Engineer: A phenylalanine on a surface strand marks this site on a phosphoesterase from a Clostridia bacterium. The binder is an 82-residue minibinder.

Target sequence: MKIGVIGDTHGSREALKKIMQVFEGVELFIHTGDHWQDGVYLEQQTGTPVFTVKGNCDRGERDSELLFTLKGKKFFLTHGHLYGVKYGLQRLAYRAEELGVNYCIFGHTHFPVIDRYEQITMLNPGSIVWPRGDYRCAGIMMEYREDLFISQFKNVDTD

Starting binder: MRLAERYRARLRAEGFRVRALDRGRTLHARARGVDYFFKFSPEDRFVNILIIRRRPSGTQEILKSASEDVTFDGVLRVIRSL

In silico complex, binder last:
Amino acid sequence: MKIGVIGDTHGSREALKKIMQVFEGVELFIHTGDHWQDGVYLEQQTGTPVFTVKGNCDRGERDSELLFTLKGKKFFLTHGHLYGVKYGLQRLAYRAEELGVNYCIFGHTHFPVIDRYEQITMLNPGSIVWPRGDYRCAGIMMEYREDLFISQFKNVDTD
Amino acid sequence: MRLAERYRARLRAEGFRVRALDRGRTLHARARGVDYFFKFSPEDRFVNILIIRRRPSGTQEILKSASEDVTFDGVLRVIRSL
């Protein structure tokens, strides 16, 4: 099972076109918010399901947090702004630990992250539109292999 | 593509409005607030199924995530159990 993790796309159709190319063949998209409507558009264009959450720049009816299970692994999806992720990951990591999840996926900082807190993998896809850190990063590919998801950054400009 | 066409025809017979994308290898069906996603492997060896309840409030819930060997009766059993 392949998952494309993206976020902070800020209404850019050009960014979404690049995402469709970079993440060709994924079975699910996870969109971290800003804007969740970009995820709706992506699903409509590709037929690939997209989970979305409300970010700090978002409006309308949408969950701010999602808990779900895939391949027996528990996921926590949030934009991260409610946990002050611009000031450190401690509050978000504590919440993820309380929830007993394997993967915590967030955004907001525009800074790509794959890191660990105890047994929890913390994932931030960055922003293809307004990148920080590795400016080439389009997001994270998660691939299920041997009872876990292997996560790696995927770059733009692969063509 | 023959298998995806059979799935599409059967889903339409069950009353679903069905979209086909990726040269018919991806099917998206929706009924009564539930989205059904079918992604056929190359050479029709298996189908990946994701079923999501989406409420007008914006609430989203995974009802089923599976990879099935290619029998439509097995797929209907999953759909009817929801």
């Amino acid at each position: 099972m392949k998952i494309g993790v993206i976020g902070d796309t800020h209404g850019s159709r050009e960014a979404l076109k690049k995402i469709m190319q970079v993440f060709e063949g994924v079975e699910l998209f996870i969109h971290t918010g800003d804007h969740w409507q970009d995820g709706v558009y992506l699903e409509q264009q590709t037929g690939t399901p997209v989970f979305t959450v409300k970010g700090n720049c978002d409006r309308g009816e949408r969950d701010s947090e999602l808990l779900f299970t895939l391949k027996g692994k528990k996921f926590f999806l949030t934009h991260g702004h409610l946990y002050g992720v611009k000031y450190g990951l401690q509050r978000l990591a504590y919440r993820a630990e309380e929830l007993g999840v394997n993967y915590c996926i967030f955004g907001h900082t525009h800074f790509p992250v794959i890191d660990r807190y105890e047994q929890i993998t913390m994932l931030n896809p960055g922003s293809i539109v307004w990148p920080r850190g590795d400016y080439r990063c389009a997001g994270i590919m998660m691939e299920y292999r041997e009872d876990l998801f292997i996560s790696q950054f995927k770059n733009v400009d692969t063509d | 593509m023959r298998l995806a066409e059979r799935y599409r025809a059967r889903l339409r017979a069950e009353g679903f409005r069905v979209r086909a994308l990726d040269r018919g290898r991806t099917l998206h069906a929706r009924a009564r607030g539930v989205d059904y996603f079918f992604k056929f492997s190359p050479e029709d060896r298996f189908v990946n199924i994701l079923i999501i309840r989406r409420r007008p409030s914006g609430t989203q819930e995974i009802l089923k995530s599976a990879s099935e060997d290619v029998t439509f009766d097995g797929v209907l059993r999953v759909i009817r159990s929801l």

How do they meet?

Analyst: Every structure here, and every gain, loss or lack of change, is a computed estimate rather than a measurement. The binder presents a sheet, with Ile52, Gln60 and Ile62 around target Phe51, and Phe37 and Leu50 against target Pro49.

Engineer: The first trial makes R19E in the binder's strand 1 and N48F in strand 4. What happens?

Analyst: Predicted affinity is lower, so the start remains the incumbent. Binder Arg19 hydrogen-bonds to the backbone of target Gln44, and binder Asn48 to target Glu27. The variant has no reliable pose. Neither new side chain can donate those bonds, a plausible cost.

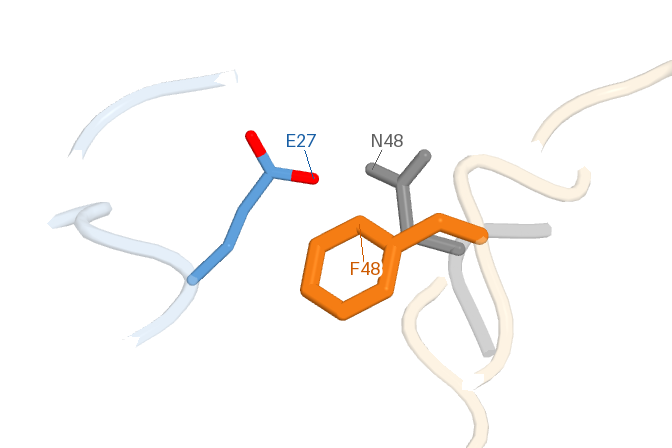
N48F on the earlier pose near target Glu27, with the old side chain gray, the new one orange and the target blue. Each close-up shows one of several predicted models, with close polar atoms joined by dashes; the description keeps to bonds found in a majority of the models.

Engineer: What about D22A in a loop and T26A in strand 2?

Analyst: Predicted affinity is essentially unchanged, and neither edit is kept. Binder Asp22 has no stable contact, whereas Ala22 touches target Thr46 and bonds backbone to backbone with Gln44. Binder position 26 stays against target Gly47. The pose shifts, and binder Arg19 trades target Gln44 for a salt bridge with Glu43, so gains and losses may cancel.

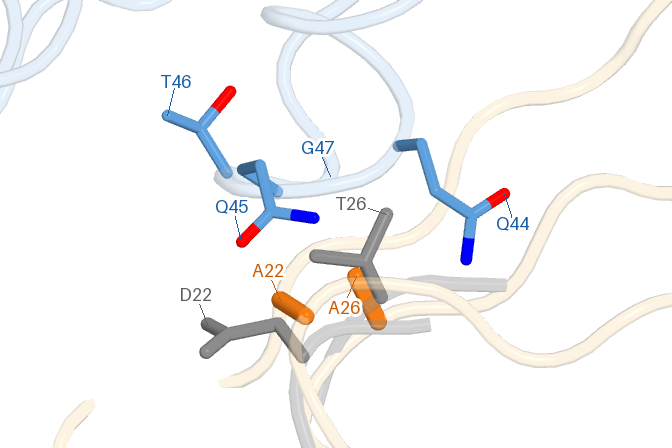
D22A and T26A near target Gln44 through Gly47, with the old binder laid onto the new pose.

Engineer: And Q60R alone, in strand 5?

Analyst: It is computed to be strongly unfavorable. Binder Gln60 lies against target Phe51 and Leu66 and hydrogen-bonds with Thr52 and Asp63. With arginine, no dependable pose emerges, perhaps because the longer side chain cannot fit this arrangement.

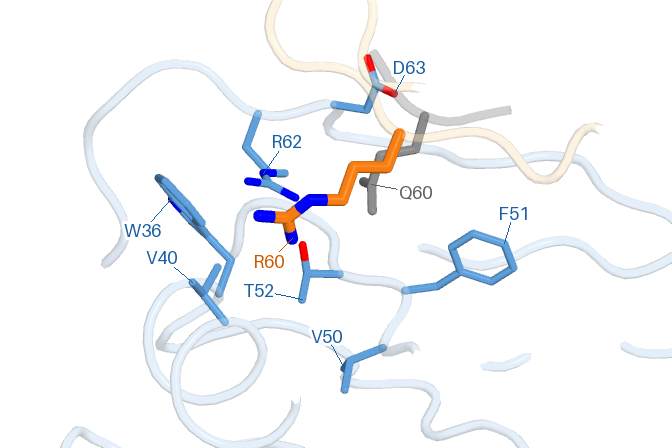
Q60R on the earlier pose, near target Phe51, Thr52 and Asp63.

Engineer: Suppose Q60R comes with L50V, in strand 4?

Analyst: Predicted affinity is higher, and the pair becomes the incumbent. Binder Val50 only grazes target Pro49, where leucine rested against it, and the pose shifts. Binder Arg60 lies along target Phe51, Leu66 and Phe68, forms a salt bridge with Asp63, and makes backbone bonds with Leu67 and Thr69, as paired strands do. Binder Arg19 now reaches target Glu43, and binder Asp22 bonds to target Gln44's backbone. Only L50V separates this from the previous trial, so the smaller residue probably permits a pose that suits arginine.

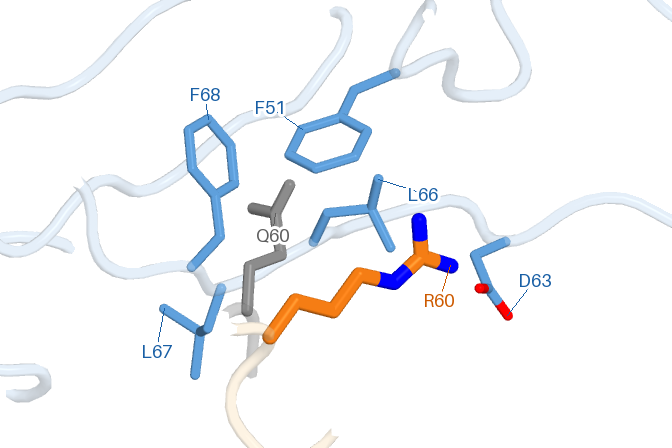
Q60R near target Phe51, Asp63 and Leu66 through Phe68, with the old binder laid onto the new pose.

Engineer: How does T26I fare with T59N, R60Q and E61I in strand 5?

Analyst: Predicted affinity is far lower. In the incumbent, binder Thr26 touches target Gly47, while Thr59, Arg60 and, faintly, Glu61 meet the target strand from Leu67 to Thr69. The variant cannot be placed with confidence. Losing arginine is a reasonable suspect, but the edits are not separated.

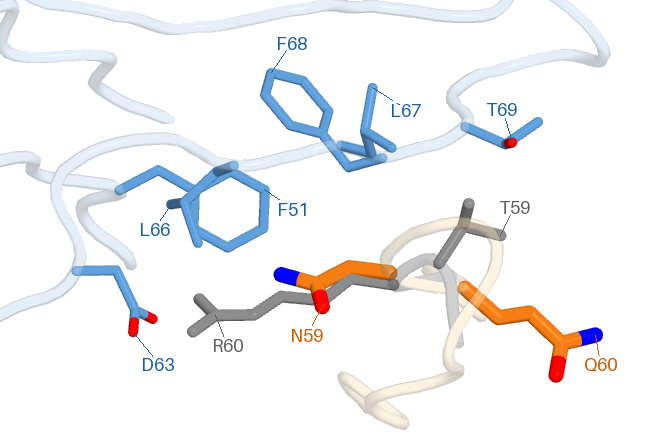
R60Q and T59N on the earlier pose, near target Phe51, Asp63 and Leu67.

Engineer: What does R60S do by itself?

Analyst: This edit is computed to be highly unfavorable, and no clear pose remains. Serine could in principle keep the backbone bonds, but it is uncharged and too short to cover target Phe51 and Leu66. That suggests the side chain itself matters.

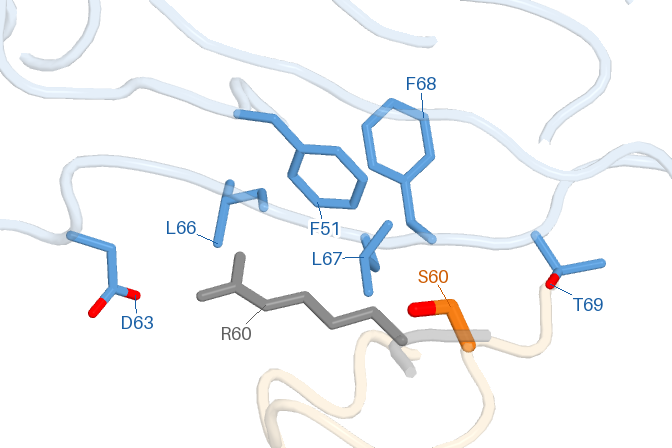
R60S on the earlier pose, near target Phe51, Asp63 and Leu66.

Engineer: Next come L21Q, F37M, I62M and K64R, across strands 1, 3 and 5.

Analyst: Predicted affinity is much lower, with the placement uncertain. Binder Leu21 normally touches target Gln44 and Gly47, and binder Phe37 covers target Glu43 and Pro49. Binder Ile62 sits among target Leu28, Phe51 and Leu70, while binder Lys64 pairs with target Glu27. Flexible methionines may fit less snugly than a ring or a branched chain, though no single edit can be blamed.

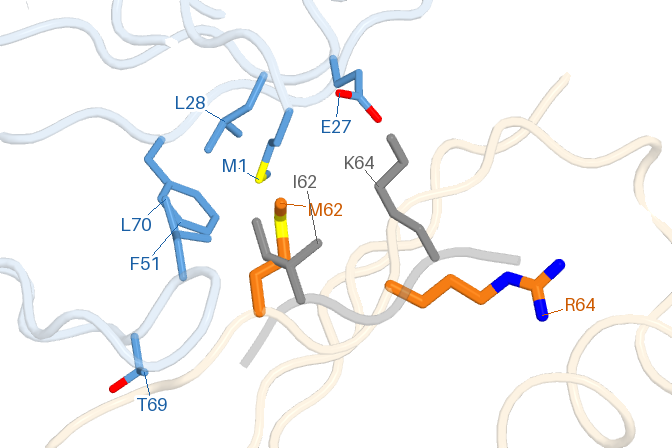
I62M and K64R near target Glu27, Leu28, Phe51 and Leu70.

Engineer: What of D22E with E61T?

Analyst: Together they are computed to be very unfavorable. Binder Asp22 bonds to target Gln44 through its backbone and rests on Thr46, and binder Glu61 only brushes target Thr69. The variant lacks a trustworthy pose, and these modest contacts do not explain so large a loss.

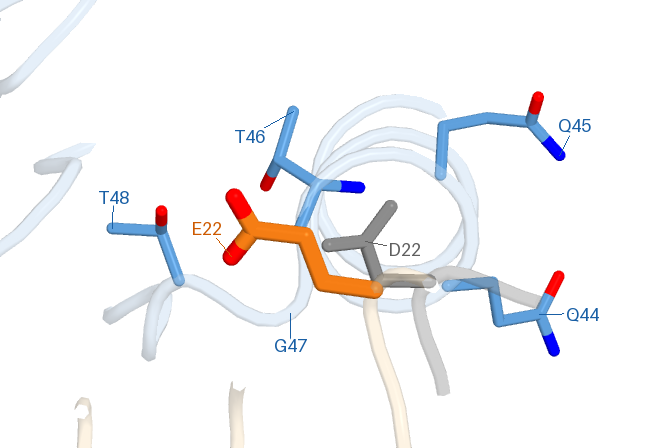
D22E beside target Gln44 through Thr48.

Engineer: And D22N with K39E, in strand 3?

Analyst: Predicted affinity is far lower, again without a settled pose. Binder Asp22 sits by target Thr46, and binder Lys39 skims target Thr46 through Thr48. With Glu27 and Glu43 on this face of the target, replacing a positive charge with a negative one may bring repulsion.

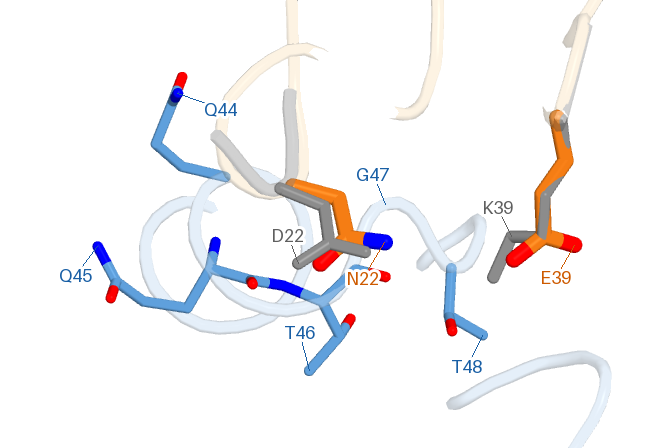
D22N and K39E on the earlier pose, beside target Gln44 through Thr48.

Engineer: How about A20F in strand 1 with E61G?

Analyst: The pair is computed to be unfavorable. Binder Ala20 grazes target Gln44, whereas Phe20 finds no lasting partner. Binder Gly61 brushes target Thr69 as glutamate did, and binder Val50 gains contact with target Pro49. The contacts say little about the loss, though glycine may loosen strand 5.

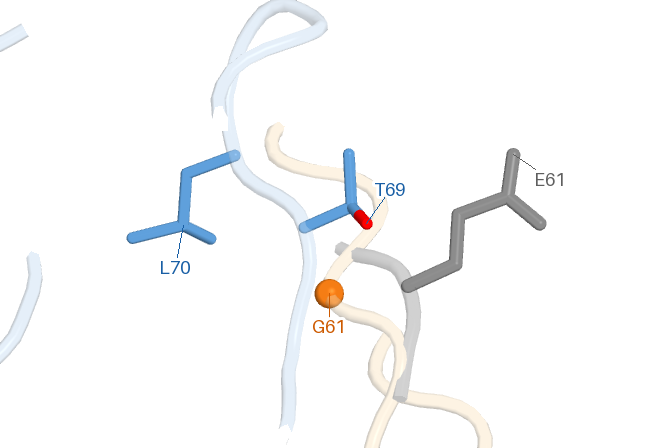
E61G near target Thr69 and Leu70.

Engineer: What follows from I49L, in strand 4?

Analyst: Predicted affinity is higher, and Leu49 joins the incumbent. Neither isoleucine nor leucine here holds a contact with the target, but binder Ile62 gains one with target Phe68. The effect is presumably indirect, through packing within the binder.

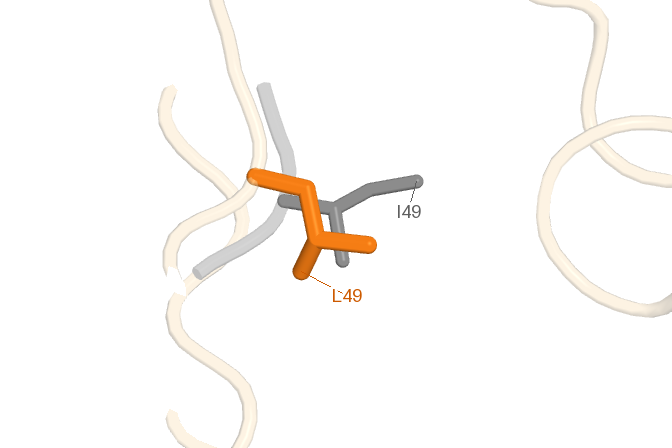
I49L, with no target residue close enough to be drawn.

Engineer: Now take D22N, T26H and T59S with the loop edit S57D.

Analyst: The set is computed to be favorable, and all four carry forward. Binder Asn22 keeps the backbone bond to target Gln44 and leans on Gln45 instead of Thr46. Binder His26 stays on target Gly47, and binder Asp57, like the serine before it, has no steady partner. Binder Ser59 retains target Leu67, though both it and Arg60 lose target Phe68. Meanwhile binder Lys39 gains a hydrogen bond to target Thr48, and binder Val50 settles onto target Pro49. Closer seating on that loop may be the benefit, but no edit can claim it alone.

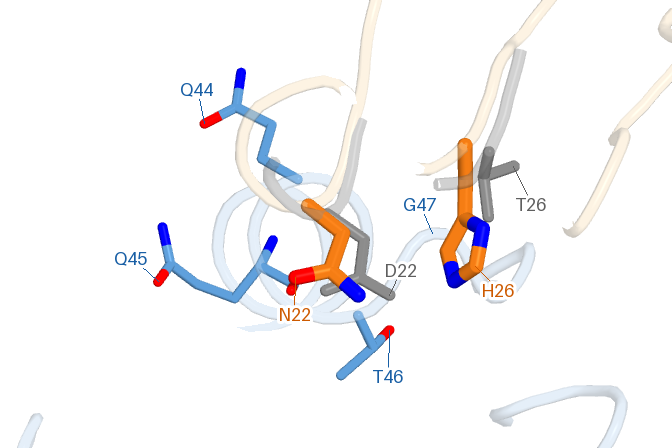
D22N and T26H beside target Gln44 through Gly47.

Engineer: What do R19V, F37M, K39V and V50L give?

Analyst: They give much lower predicted affinity and no reliable pose. Valines cannot reproduce binder Arg19's salt bridge to target Glu43 or Lys39's hydrogen bond to target Thr48. Binder Phe37 and Val50 both rest on target Pro49, so that fit changes too. Any of these could contribute.

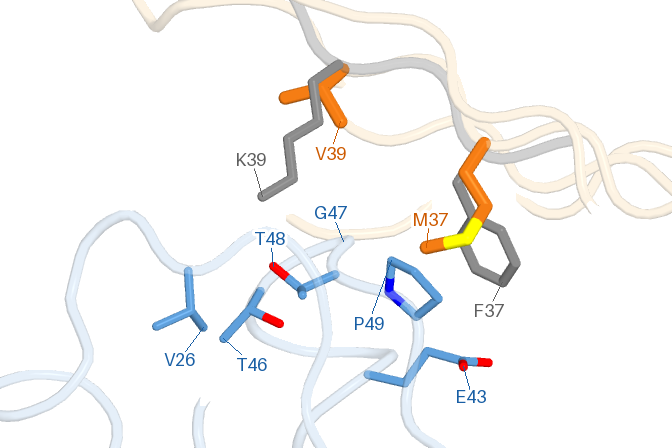
K39V and F37M on the earlier pose, near target Glu43, Thr48 and Pro49.

Engineer: And F37I, V50K, I62Y and K64Q?

Analyst: That combination is computed to be strongly unfavorable, leaving the pose unresolved. Lysine puts a charge where binder Val50 and Phe37 cover target Pro49. Tyrosine may crowd the spot where binder Ile62 meets target Phe51, Phe68 and Leu70 and bonds to Thr69's backbone. Glutamine cannot keep binder Lys64's salt bridge with target Glu27. Their separate costs are unknown.

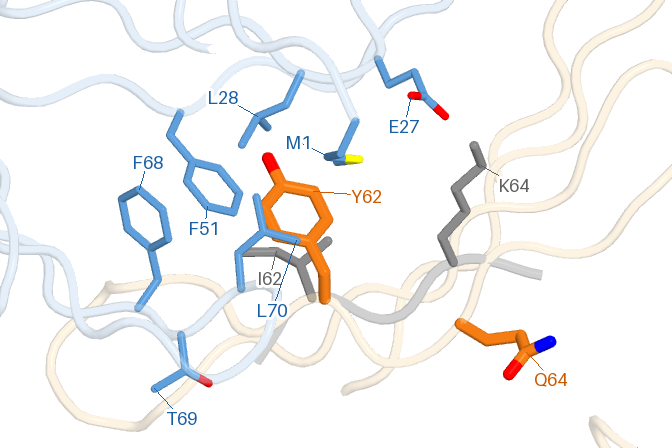
I62Y and K64Q on the earlier pose, near target Glu27, Phe51, Phe68 and Leu70.

Engineer: Where do R19K, F37L, N48D and R60K lead?

Analyst: Predicted affinity is far lower, and the binder finds no convincing placement. The lysines preserve charge but lack the flat guanidinium groups of binder Arg19, by target Glu43, and Arg60, by target Phe51. Leucine removes the ring over target Pro49, and binder Asp48 could repel target Glu27, to which asparagine bonds. All are possible causes.

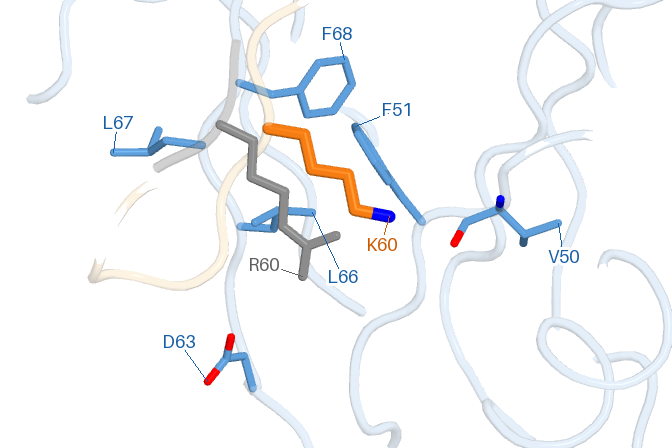
R60K on the earlier pose, near target Phe51, Asp63 and Leu66.

Engineer: What about K39N with R60L?

Analyst: These edits are computed to be very unfavorable. Binder Asn39 loses the hold on target Thr48 and merely grazes Gly47. Binder Leu60 keeps target Phe51, Leu66 and the backbone bond to Leu67, but both it and Ile62 lose their bonds to target Thr69. Binder Val50 and Ile62 also slip off target Pro49 and Phe68, respectively. A new bond from binder Asn22 to target Thr46 apparently cannot offset the weaker packing and strand pairing.

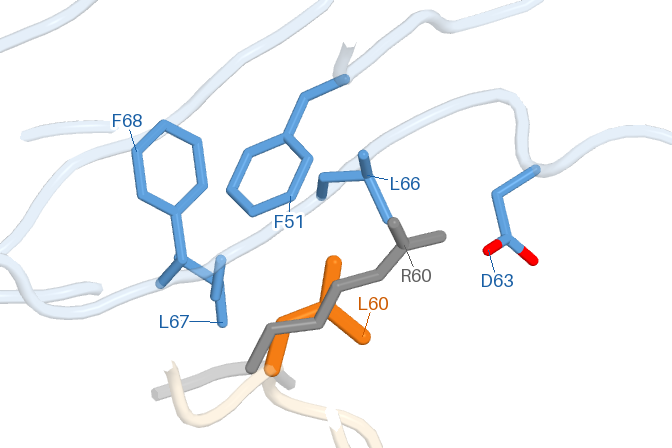
R60L near target Phe51, Asp63 and Leu66 through Phe68.

Engineer: How does A31L, in strand 2, compare?

Analyst: Predicted affinity stays about level, and the incumbent stands. Neither side chain has a lasting contact with the target, which fits a neutral result.

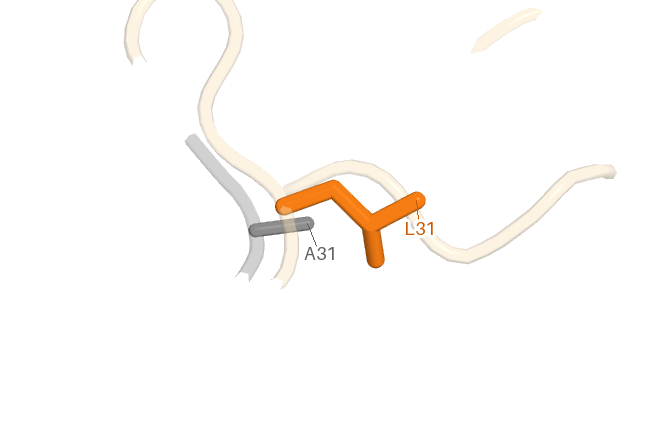
A31L, with no target residue within drawing range.

Engineer: And N22W with E61I?

Analyst: Predicted affinity is much lower. Binder Trp22 keeps asparagine's backbone bond to target Gln44 and its contact with Gln45, and binder Ile61 brushes target Thr69 as before. The contacts do not account for the drop.

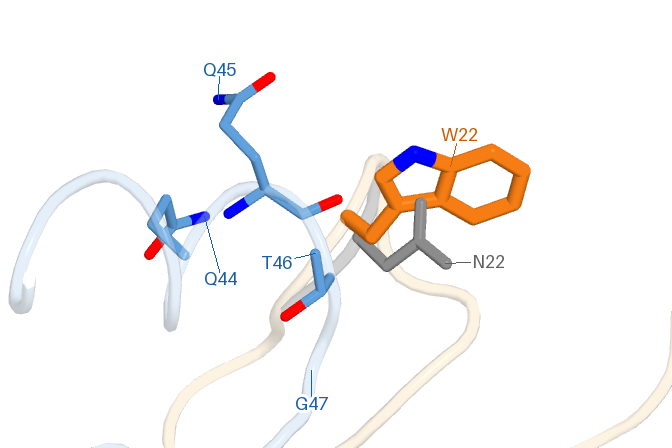
N22W beside target Gln44 through Gly47.

Engineer: Which design is best overall?

Analyst: The incumbent carrying L50V, Q60R, I49L, D22N, T26H, S57D and T59S. Its predicted affinity is far higher than the start's, and its interface is modelled with confidence.

Final binder: MRLAERYRARLRAEGFRVRALNRGRHLHARARGVDYFFKFSPEDRFVNLVIIRRRPDGSREILKSASEDVTFDGVLRVIRSL

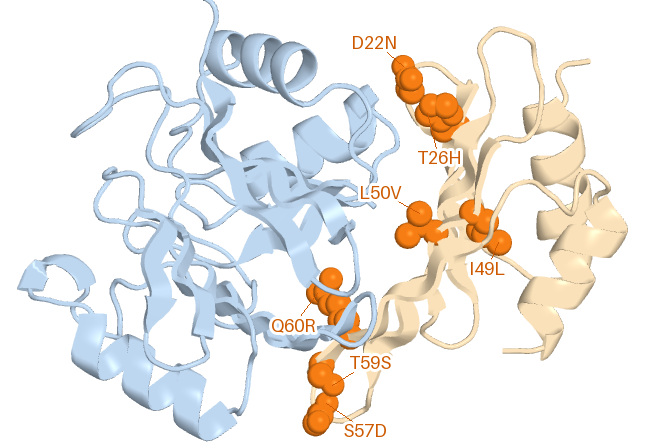
The final complex, with the target pale blue, the binder pale orange and side chains that differ from the start as orange spheres.

Engineer: So what does this target want from a binder?

Analyst: The predictions favor a strand that pairs with the backbone of target Leu67 and Thr69, with binder Arg60, Ile62 and Ile52 gathered around target Phe51. Arginine is favored with the small Val50, but not with leucine there. Binder Val50 and Phe37 give target Pro49 a nonpolar cover, and binder Leu49 seems to help indirectly.

Around that core, they favor positive charges and hydrogen-bond donors: binder Arg19 for target Glu43, Lys39 for target Thr48, and Asn48 and Lys64 for target Glu27, with binder Asn22 bonding by its backbone to target Gln44. They argue against serine at binder position 60 and, less firmly because the edits came in groups, against acids at 19, 39 or 48 and against replacing Phe37 or Ile62.